# Mutating a nanobody against the ribonuclease P protein

A phenylalanine sits among the last few residues of the ribonuclease P protein component from Buchnera aphidicola, offering a large aromatic face to our starting binder, a 117-residue nanobody.

Target: MNKNYFFSKKLRLLNYVDINKVYKNHSFFRIKAFQMIILSRLSYLEYPRLCINISKKYIKLSCDRNRIKRLVRESFRKLQYDLIKMDYIILFTSNISNISNIILNRNLGNLWNYYVFPNY

Starting nanobody: QVQLQESGGGLVQAGGSLRLSCAASGSTFIDYLFGWYRQAPGKQRELVAVIGGNLIQYADSVKGRFTISRDNAKNTVYLQMDSLRPEDTAVYYCNAIPRRGPSGGYWGQGTQVTVSS

Here is the predicted structure of the unmutated complex.
Amino acid sequence: MNKNYFFSKKLRLLNYVDINKVYKNHSFFRIKAFQMIILSRLSYLEYPRLCINISKKYIKLSCDRNRIKRLVRESFRKLQYDLIKMDYIILFTSNISNISNIILNRNLGNLWNYYVFPNY
Amino acid sequence: QVQLQESGGGLVQAGGSLRLSCAASGSTFIDYLFGWYRQAPGKQRELVAVIGGNLIQYADSVKGRFTISRDNAKNTVYLQMDSLRPEDTAVYYCNAIPRRGPSGGYWGQGTQVTVSS
């Protein structure tokens, strides 16, 4: 098989300049739902990249933040070949630590689906 | 790969309307995210509207005035522009971003829109 679905290092949006571009230059592809916001920006790379920004203000326990990060990364890596090739930042607008993994996975799937090419 | 041809531009008075068309030929139409961009003289090209699977979004400057749509049977993307303003004057470009291929996508040649006061 030629494809792997790992959350490899290239999928990580880490460069401060590139992150700042997503925040500051018209996040035209902004989606807000499920107490989450996706900011996105065309990068012209051959693959999507992800930055996860979870504020301690909203989600105070590190175990909860780590659980949410894991679920976000899992949903992203599984879609990496179907997502539009952009730089993505996911933000949280409230405390969602009490949301179950099943519900959070479903909400993430619905959220990412805005950026997935249709299968026709 | 896809070839894009814009049409529908022209001269219109402020407050008027125009509908731009972007006809796509070649590869499968539905495997693309389509966008309308515009470039005014001396300014950088800017994204105006985008349509893909479930994604429809607009630049803040055109929200409520412009509507992007697609007709899969005609392989055509439209930009309905209402309540036009002189600042909407620009060359409008159609862009198609493929699921597979270059992430910057394919571009049309552009169509001029001029809004007079």
């Amino acid at each position: 098989m030629n494809k792997n679905y790992f959350f490899s290092k290239k999928l990580r949006l880490l460069n401060y300049v590139d992150i700042n571009k997503v925040y500051k230059n018209h996040s035209f592809f902004r989606i807000k739902a499920f107490q989450m916001i996706i900011l996105s920006r065309l990068s012209y790379l051959e693959y999507p990249r992800l930055c996860i920004n979870i504020s301690k203000k909203y989600i105070k326990l590190s175990c909860d933040r780590n659980r949410i990060k894991r679920l976000v990364r899992e949903s992203f890596r599984k879609l990496q070949y179907d997502l539009i090739k952009m730089d993505y930042i996911i933000l949280f607008t409230s405390n969602i630590s009490n949301i179950s993994n099943i519900i959070l996975n479903r909400n993430l799937g619905n959220l990412w689906n805005y950026y997935v090419f249709p299968n026709y | 790969q896809v070839q894009l041809q814009e049409s529908g531009g022209g001269l219109v008075q402020a407050g008027g309307s125009l509908r731009l068309s972007c006809a796509a030929s070649g590869s499968t139409f539905i495997d693309y995210l389509f966008g309308w961009y515009r470039q005014a003289p001396g300014k950088q090209r800017e994204l105006v509207a985008v349509i893909g699977g479930n994604l429809i979004q607009y630049a803040d400057s055109v929200k409520g005035r412009f509507t992007i749509s697609r007709d899969n049977a005609k392989n055509t993307v439209y930009l309905q522009m209402d309540s036009l303003r002189p600042e909407d004057t620009a060359v409008y470009y159609c862009n198609a971003i493929p699921r597979r291929g270059p992430s910057g996508g394919y571009w049309g040649q552009g169509t001029q829109v001029t809004v007079s006061s």

That residue is the target's Phe117, and the site also includes Phe28, Phe29, Tyr44, Asp82 and Ile84. Numbering runs sequentially along each chain, not by an antibody scheme. All structures and binding verdicts here are computed, and none has been tested experimentally. Each mutant is built from the current lead, initially the starting nanobody, and compared with it.

1. What does N54T do in CDR2? Prediction: the mutation is neutral, and the lead stays. The binder's Asn54 rests against target Tyr114, whereas threonine finds no steady partner. The pose shifts and some CDR2 contacts with target Phe28 and Phe29 disappear, at no apparent net cost.

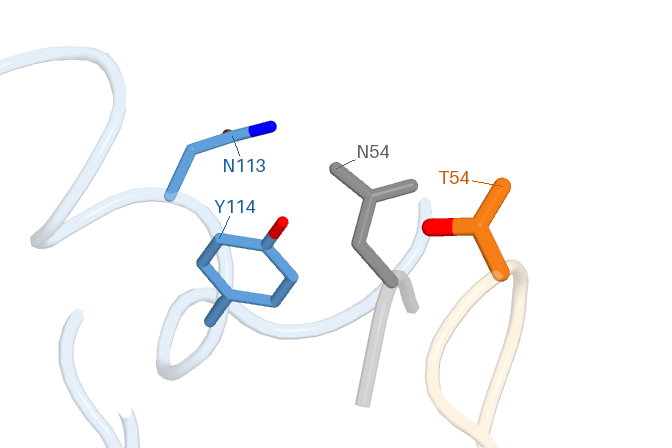
N54T near target Asn113 and Tyr114, with the old side chain in gray, the new one in orange and the target in blue. Here and below, any dashes link polar atoms that lie close in one sampled model; a bond that most other predictions lack is treated as absent in the text.

2. What about N54R at the same position? Prediction: the modelled interaction gets stronger, and this becomes the current lead. Arginine trades the Tyr114 contact for packing against target Asn113 and a hydrogen bond to its backbone. Its longer reach probably helps, even though binder Gln57 loses a hydrogen bond to the backbone of target Phe29.

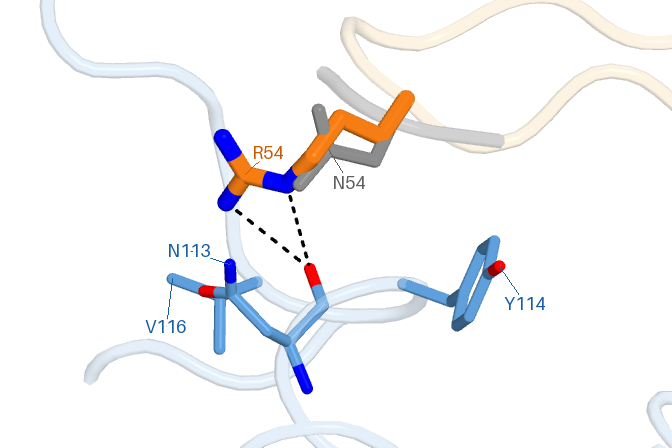
N54R with target Asn113, Tyr114 and Val116.

3. How does I30S in CDR1 fare? Prediction: affinity is about unchanged, so the mutation is not kept. Serine lies against target Tyr120 as isoleucine does, suggesting that this contact needs little hydrophobic bulk.

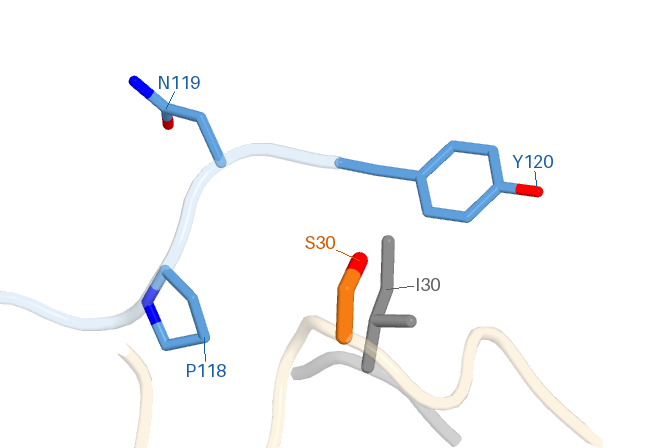
I30S with target Pro118, Asn119 and Tyr120.

4. What happens with L33I, also in CDR1? Prediction: affinity is much higher, giving a new lead. In the preceding lead, Leu33 packs against target Ile84, while isoleucine engages both Ile84 and Phe117. Branching closer to the backbone may suit this hydrophobic patch. CDR2 readjusts too: binder Leu55 gains target Phe28 and Tyr114, and Gln57 recovers its hydrogen bond, although a few other packing contacts go.

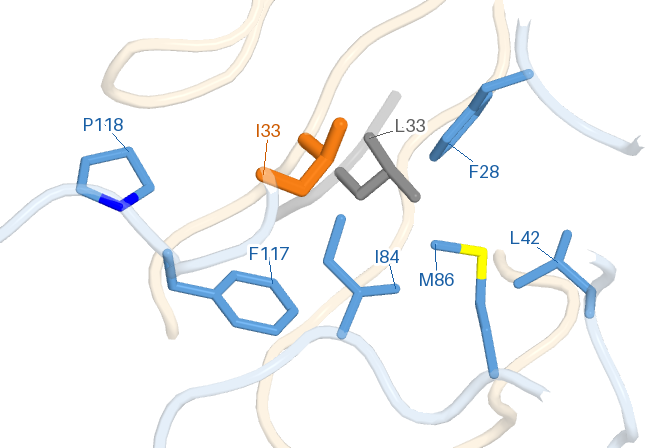
L33I with target Phe28, Leu42, Ile84, Met86, Phe117 and Pro118.

5. How do G53S in CDR2 and S103R in CDR3 work together? Prediction: the pair is strongly deleterious and is dropped. Ser53 settles against target Pro118, which glycine only grazes. Arg103 gives up serine's hydrogen bond to the backbone of target Tyr44, but packs along Tyr44, Leu45 and Glu46 and forms a salt bridge with Glu46. These added contacts do not explain the decline, and neither mutation can be singled out.

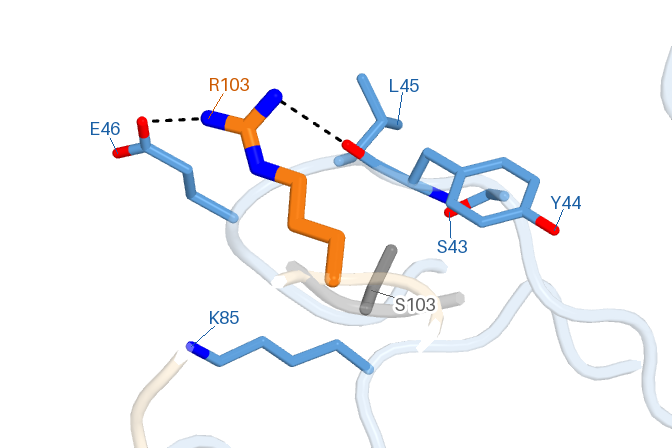
S103R with target Ser43, Tyr44, Leu45, Glu46 and Lys85.

6. What is the effect of R99G in CDR3? Prediction: the modelled interaction gets much weaker, and the lead stands. The binder's Arg99 forms a salt bridge with target Asp82, packs against Phe117 and hydrogen-bonds to Lys85 through its own backbone. With glycine, the nanobody cannot be placed reliably. Arginine probably anchors the loop by supplying both a charge and a long nonpolar stem.

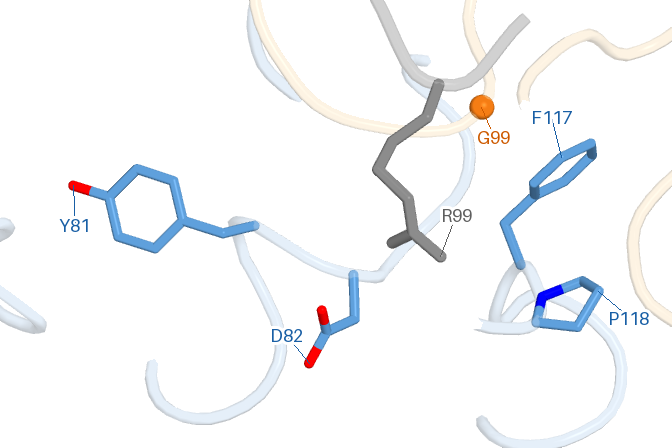
R99G with target Tyr81, Asp82, Phe117 and Pro118.

7. What comes of pairing Y32F in CDR1 with S103P? Prediction: this mutant is far inferior by the score and is set aside. Binder Tyr32 brushes target Phe117 and Pro118, and phenylalanine brushes only Pro118. Pro103 lies along target Tyr44, Leu45 and Glu46 but has no hydrogen bond to offer. Binder Gln57 loses its bond too. This mutant alone cannot tell us which mutation is responsible.

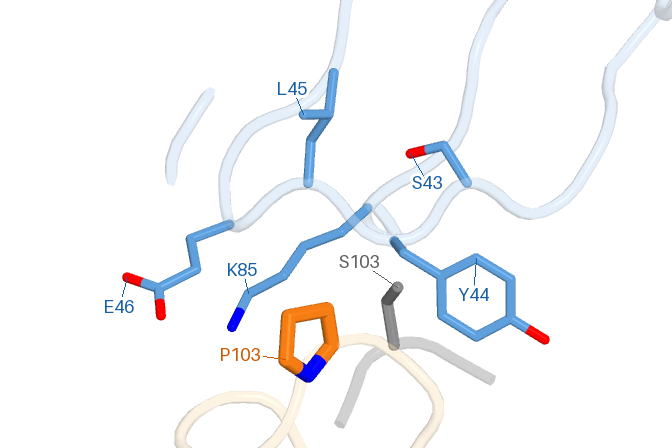
S103P, from the mutant with Y32F, beside target Ser43, Tyr44, Leu45, Glu46 and Lys85.

8. And S103P by itself? Prediction: affinity is much lower, so the lead is unchanged. Proline covers the same three target residues, and the hydrogen bonds from binder positions 103 and 57 are again missing. New contacts elsewhere, including binder Ile97 against target Phe117, do not compensate. S103P is therefore enough to cause a large drop in this background.

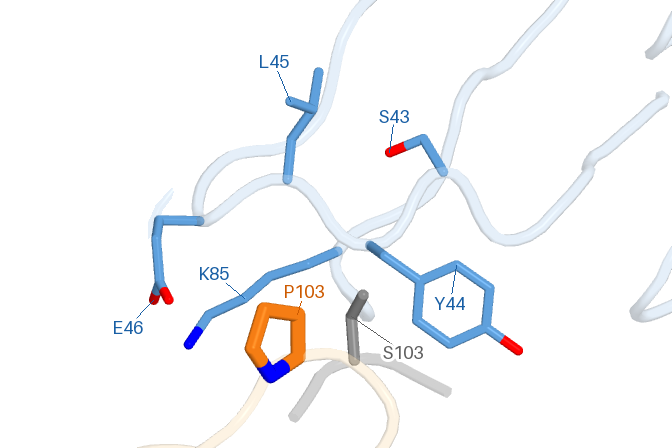
S103P alone, beside target Ser43, Tyr44, Leu45, Glu46 and Lys85.

9. What if S103P comes with D31N in CDR1? Prediction: the combination is beneficial, and both mutations enter the current lead. Binder Asp31 skims target Phe117 and Pro118, and asparagine extends that light contact to Asn119 and Tyr120. Pro103 now packs only against target Tyr44, still without a hydrogen bond. Binder Gln57 keeps its bond, Ile97 reaches target Phe117, and Arg99 adds a hydrogen bond to the backbone of target Tyr81. Comparison with mutant 8 shows that D31N makes the difference when proline is present, perhaps because removing a charge lets the loops sit differently. D31N is not tested alone.

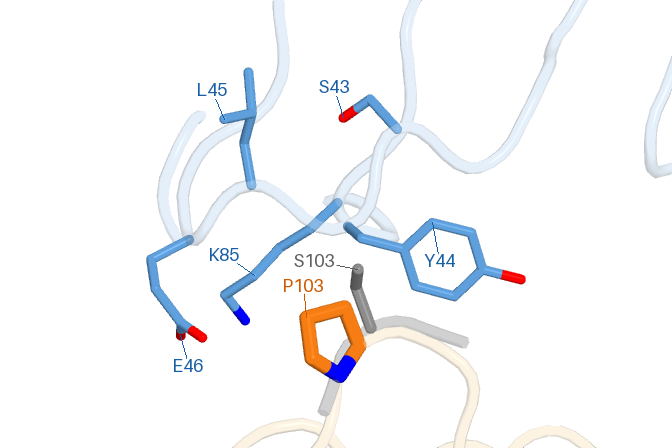
S103P, from the mutant with D31N, beside target Ser43, Tyr44, Leu45, Glu46 and Lys85.

10. Where do I33M and Q57L take the design? Prediction: to much lower affinity, and neither is kept. Methionine retains target Ile84 and Phe117. Leucine still packs against target Phe29 but cannot make glutamine's hydrogen bond to its backbone. Binder Leu55 also loses target Phe28, and Arg99 loses its bond to Tyr81. The missing hydrogen bonds are plausible causes, but the two mutations' effects cannot be separated.

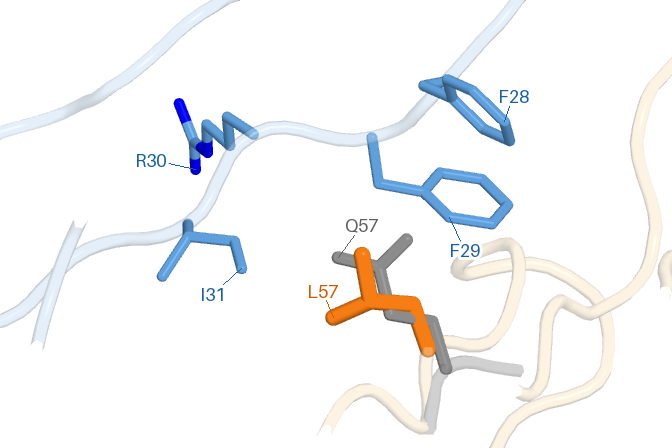
Q57L with target Phe28, Phe29, Arg30 and Ile31.

11. How does the binder respond to Y58S in CDR2? Prediction: the modelled interaction weakens, and the lead keeps its tyrosine. Both side chains make only glancing contact with target Phe29, so the contacts leave this result unexplained.

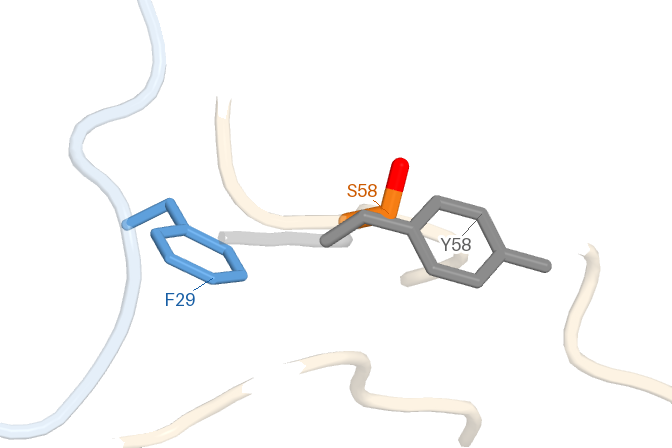
Y58S with target Phe29.

12. What does G101N do in CDR3? Prediction: it is strongly deleterious and is not carried forward. Binder Gly101 hardly meets target Glu46, yet the asparagine mutant has no dependable pose. The loop may need a backbone shape or a tight clearance that glycine permits.

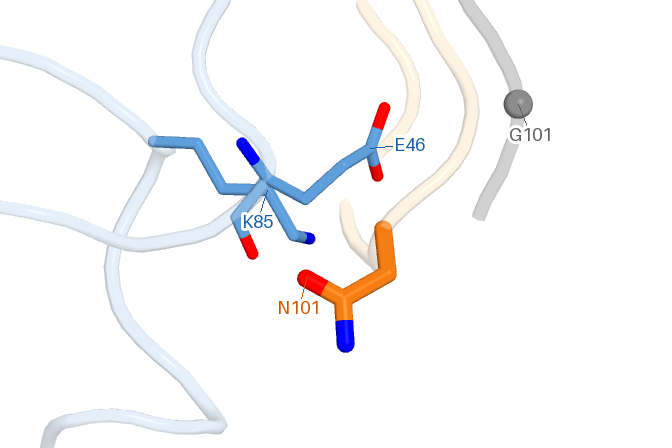
G101N, laid onto the current lead's pose, with target Glu46 and Lys85.

13. What about R100N together with P103Y? Prediction: the pair is neutral, leaving the lead in place. Binder Arg100 sits near the like-charged Lys3 of the target, and asparagine removes that pairing without finding a stable contact. Tyr103 keeps target Tyr44 and adds Ser43. Either both changes matter little, or they offset each other.

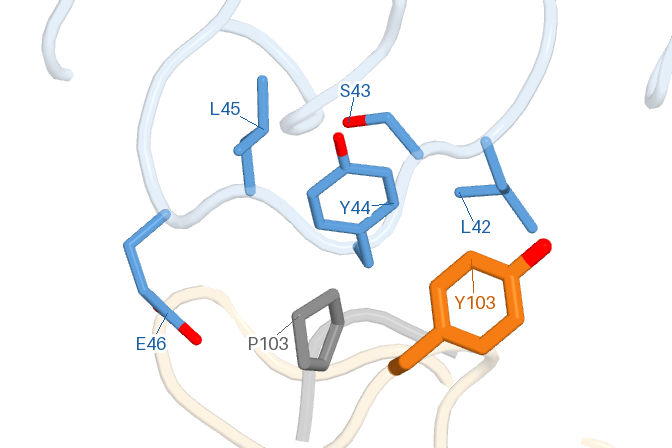
P103Y with target Leu42, Ser43, Tyr44, Leu45 and Glu46.

14. How do I33V and V50L, in CDR1 and CDR2, compare with the lead? Prediction: the mutant is inferior by the score and is dropped. Val33 still meets target Ile84 and Phe117, but position 50 switches from target Phe28 to Leu42. Despite small gains elsewhere, binder Leu55 loses target Phe28 and Tyr114, and Arg54 stops packing against Asn113. A disturbed CDR2 may be the cause, though either mutation could contribute.

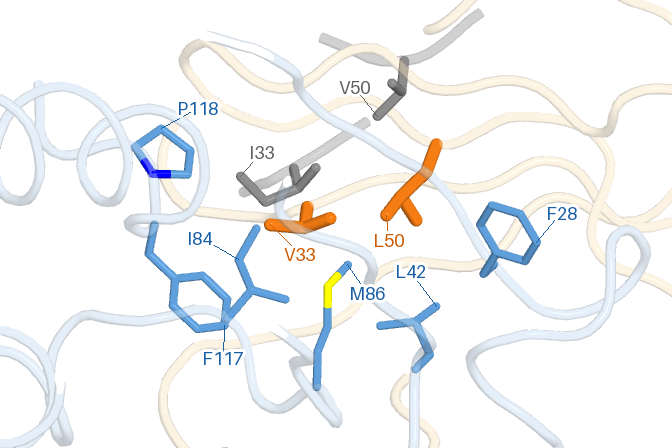
I33V and V50L with target Phe28, Leu42, Ile84, Met86, Phe117 and Pro118.

15. What happens with Y58L? Prediction: affinity is much lower, and the lead stays. Leucine loses tyrosine's faint contact with target Phe29. Binder Gln57 moves its hydrogen bond from the backbone of target Phe29 to that of Arg30, and binder Val50 replaces Ala59 against Phe29. Since serine also does poorly here, tyrosine may help hold this part of the binder in shape.

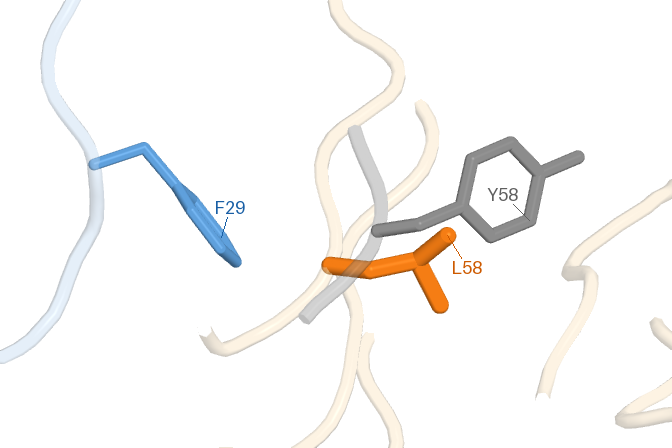
Y58L with target Phe29.

16. What is the effect of P98Q in CDR3? Prediction: the modelled interaction gets much weaker, so the mutation is discarded. Proline and glutamine both just brush target Phe117. Binder Ile30 loses target Tyr120, while Pro103 gains target Glu46. Proline's rigidity may help position the neighboring Arg99, although the contacts do not establish this.

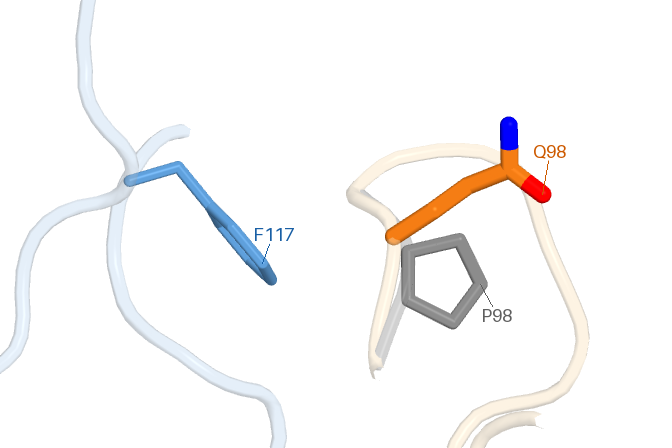
P98Q with target Phe117.

The best design overall is mutant 9, carrying D31N, L33I, N54R and S103P. It has a confidently modelled interface and much higher predicted affinity than the starting nanobody.

Final nanobody: QVQLQESGGGLVQAGGSLRLSCAASGSTFINYIFGWYRQAPGKQRELVAVIGGRLIQYADSVKGRFTISRDNAKNTVYLQMDSLRPEDTAVYYCNAIPRRGPPGGYWGQGTQVTVSS

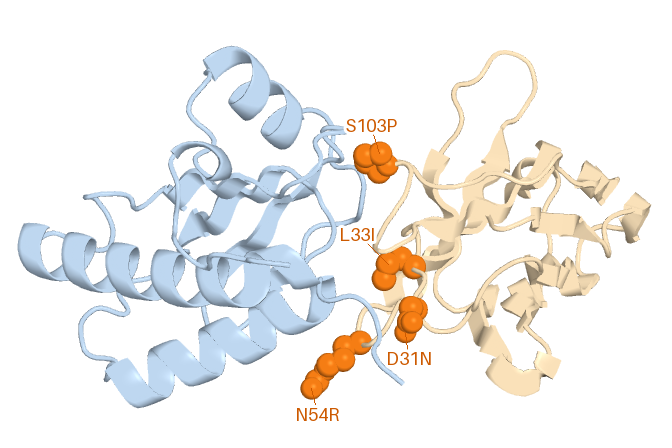
The final complex, with the target in pale blue, the binder in pale orange and the changed side chains as orange spheres.

So what does this target want? The predictions favor arginine at binder position 99, pairing with target Asp82 and lying against Phe117, and isoleucine at 33, covering Ile84 and Phe117. They favor a long hydrogen-bond donor, arginine, at 54 near target Asn113 and Tyr114. In the best model, the binder's hydrophobic Leu47, Val50, Leu55 and Ala59 cover target Phe28 and Phe29, while Gln57 bonds to the backbone there. Proline at 103, against target Tyr44, is favored only in the company of Asn31, and position 30 tolerates a small polar side chain.

The predictions argue against stripping Arg99 of its side chain or replacing the binder's Tyr58, Pro98 or Gly101. Those three have little contact with the target, yet every substitution tried at them lowers predicted affinity.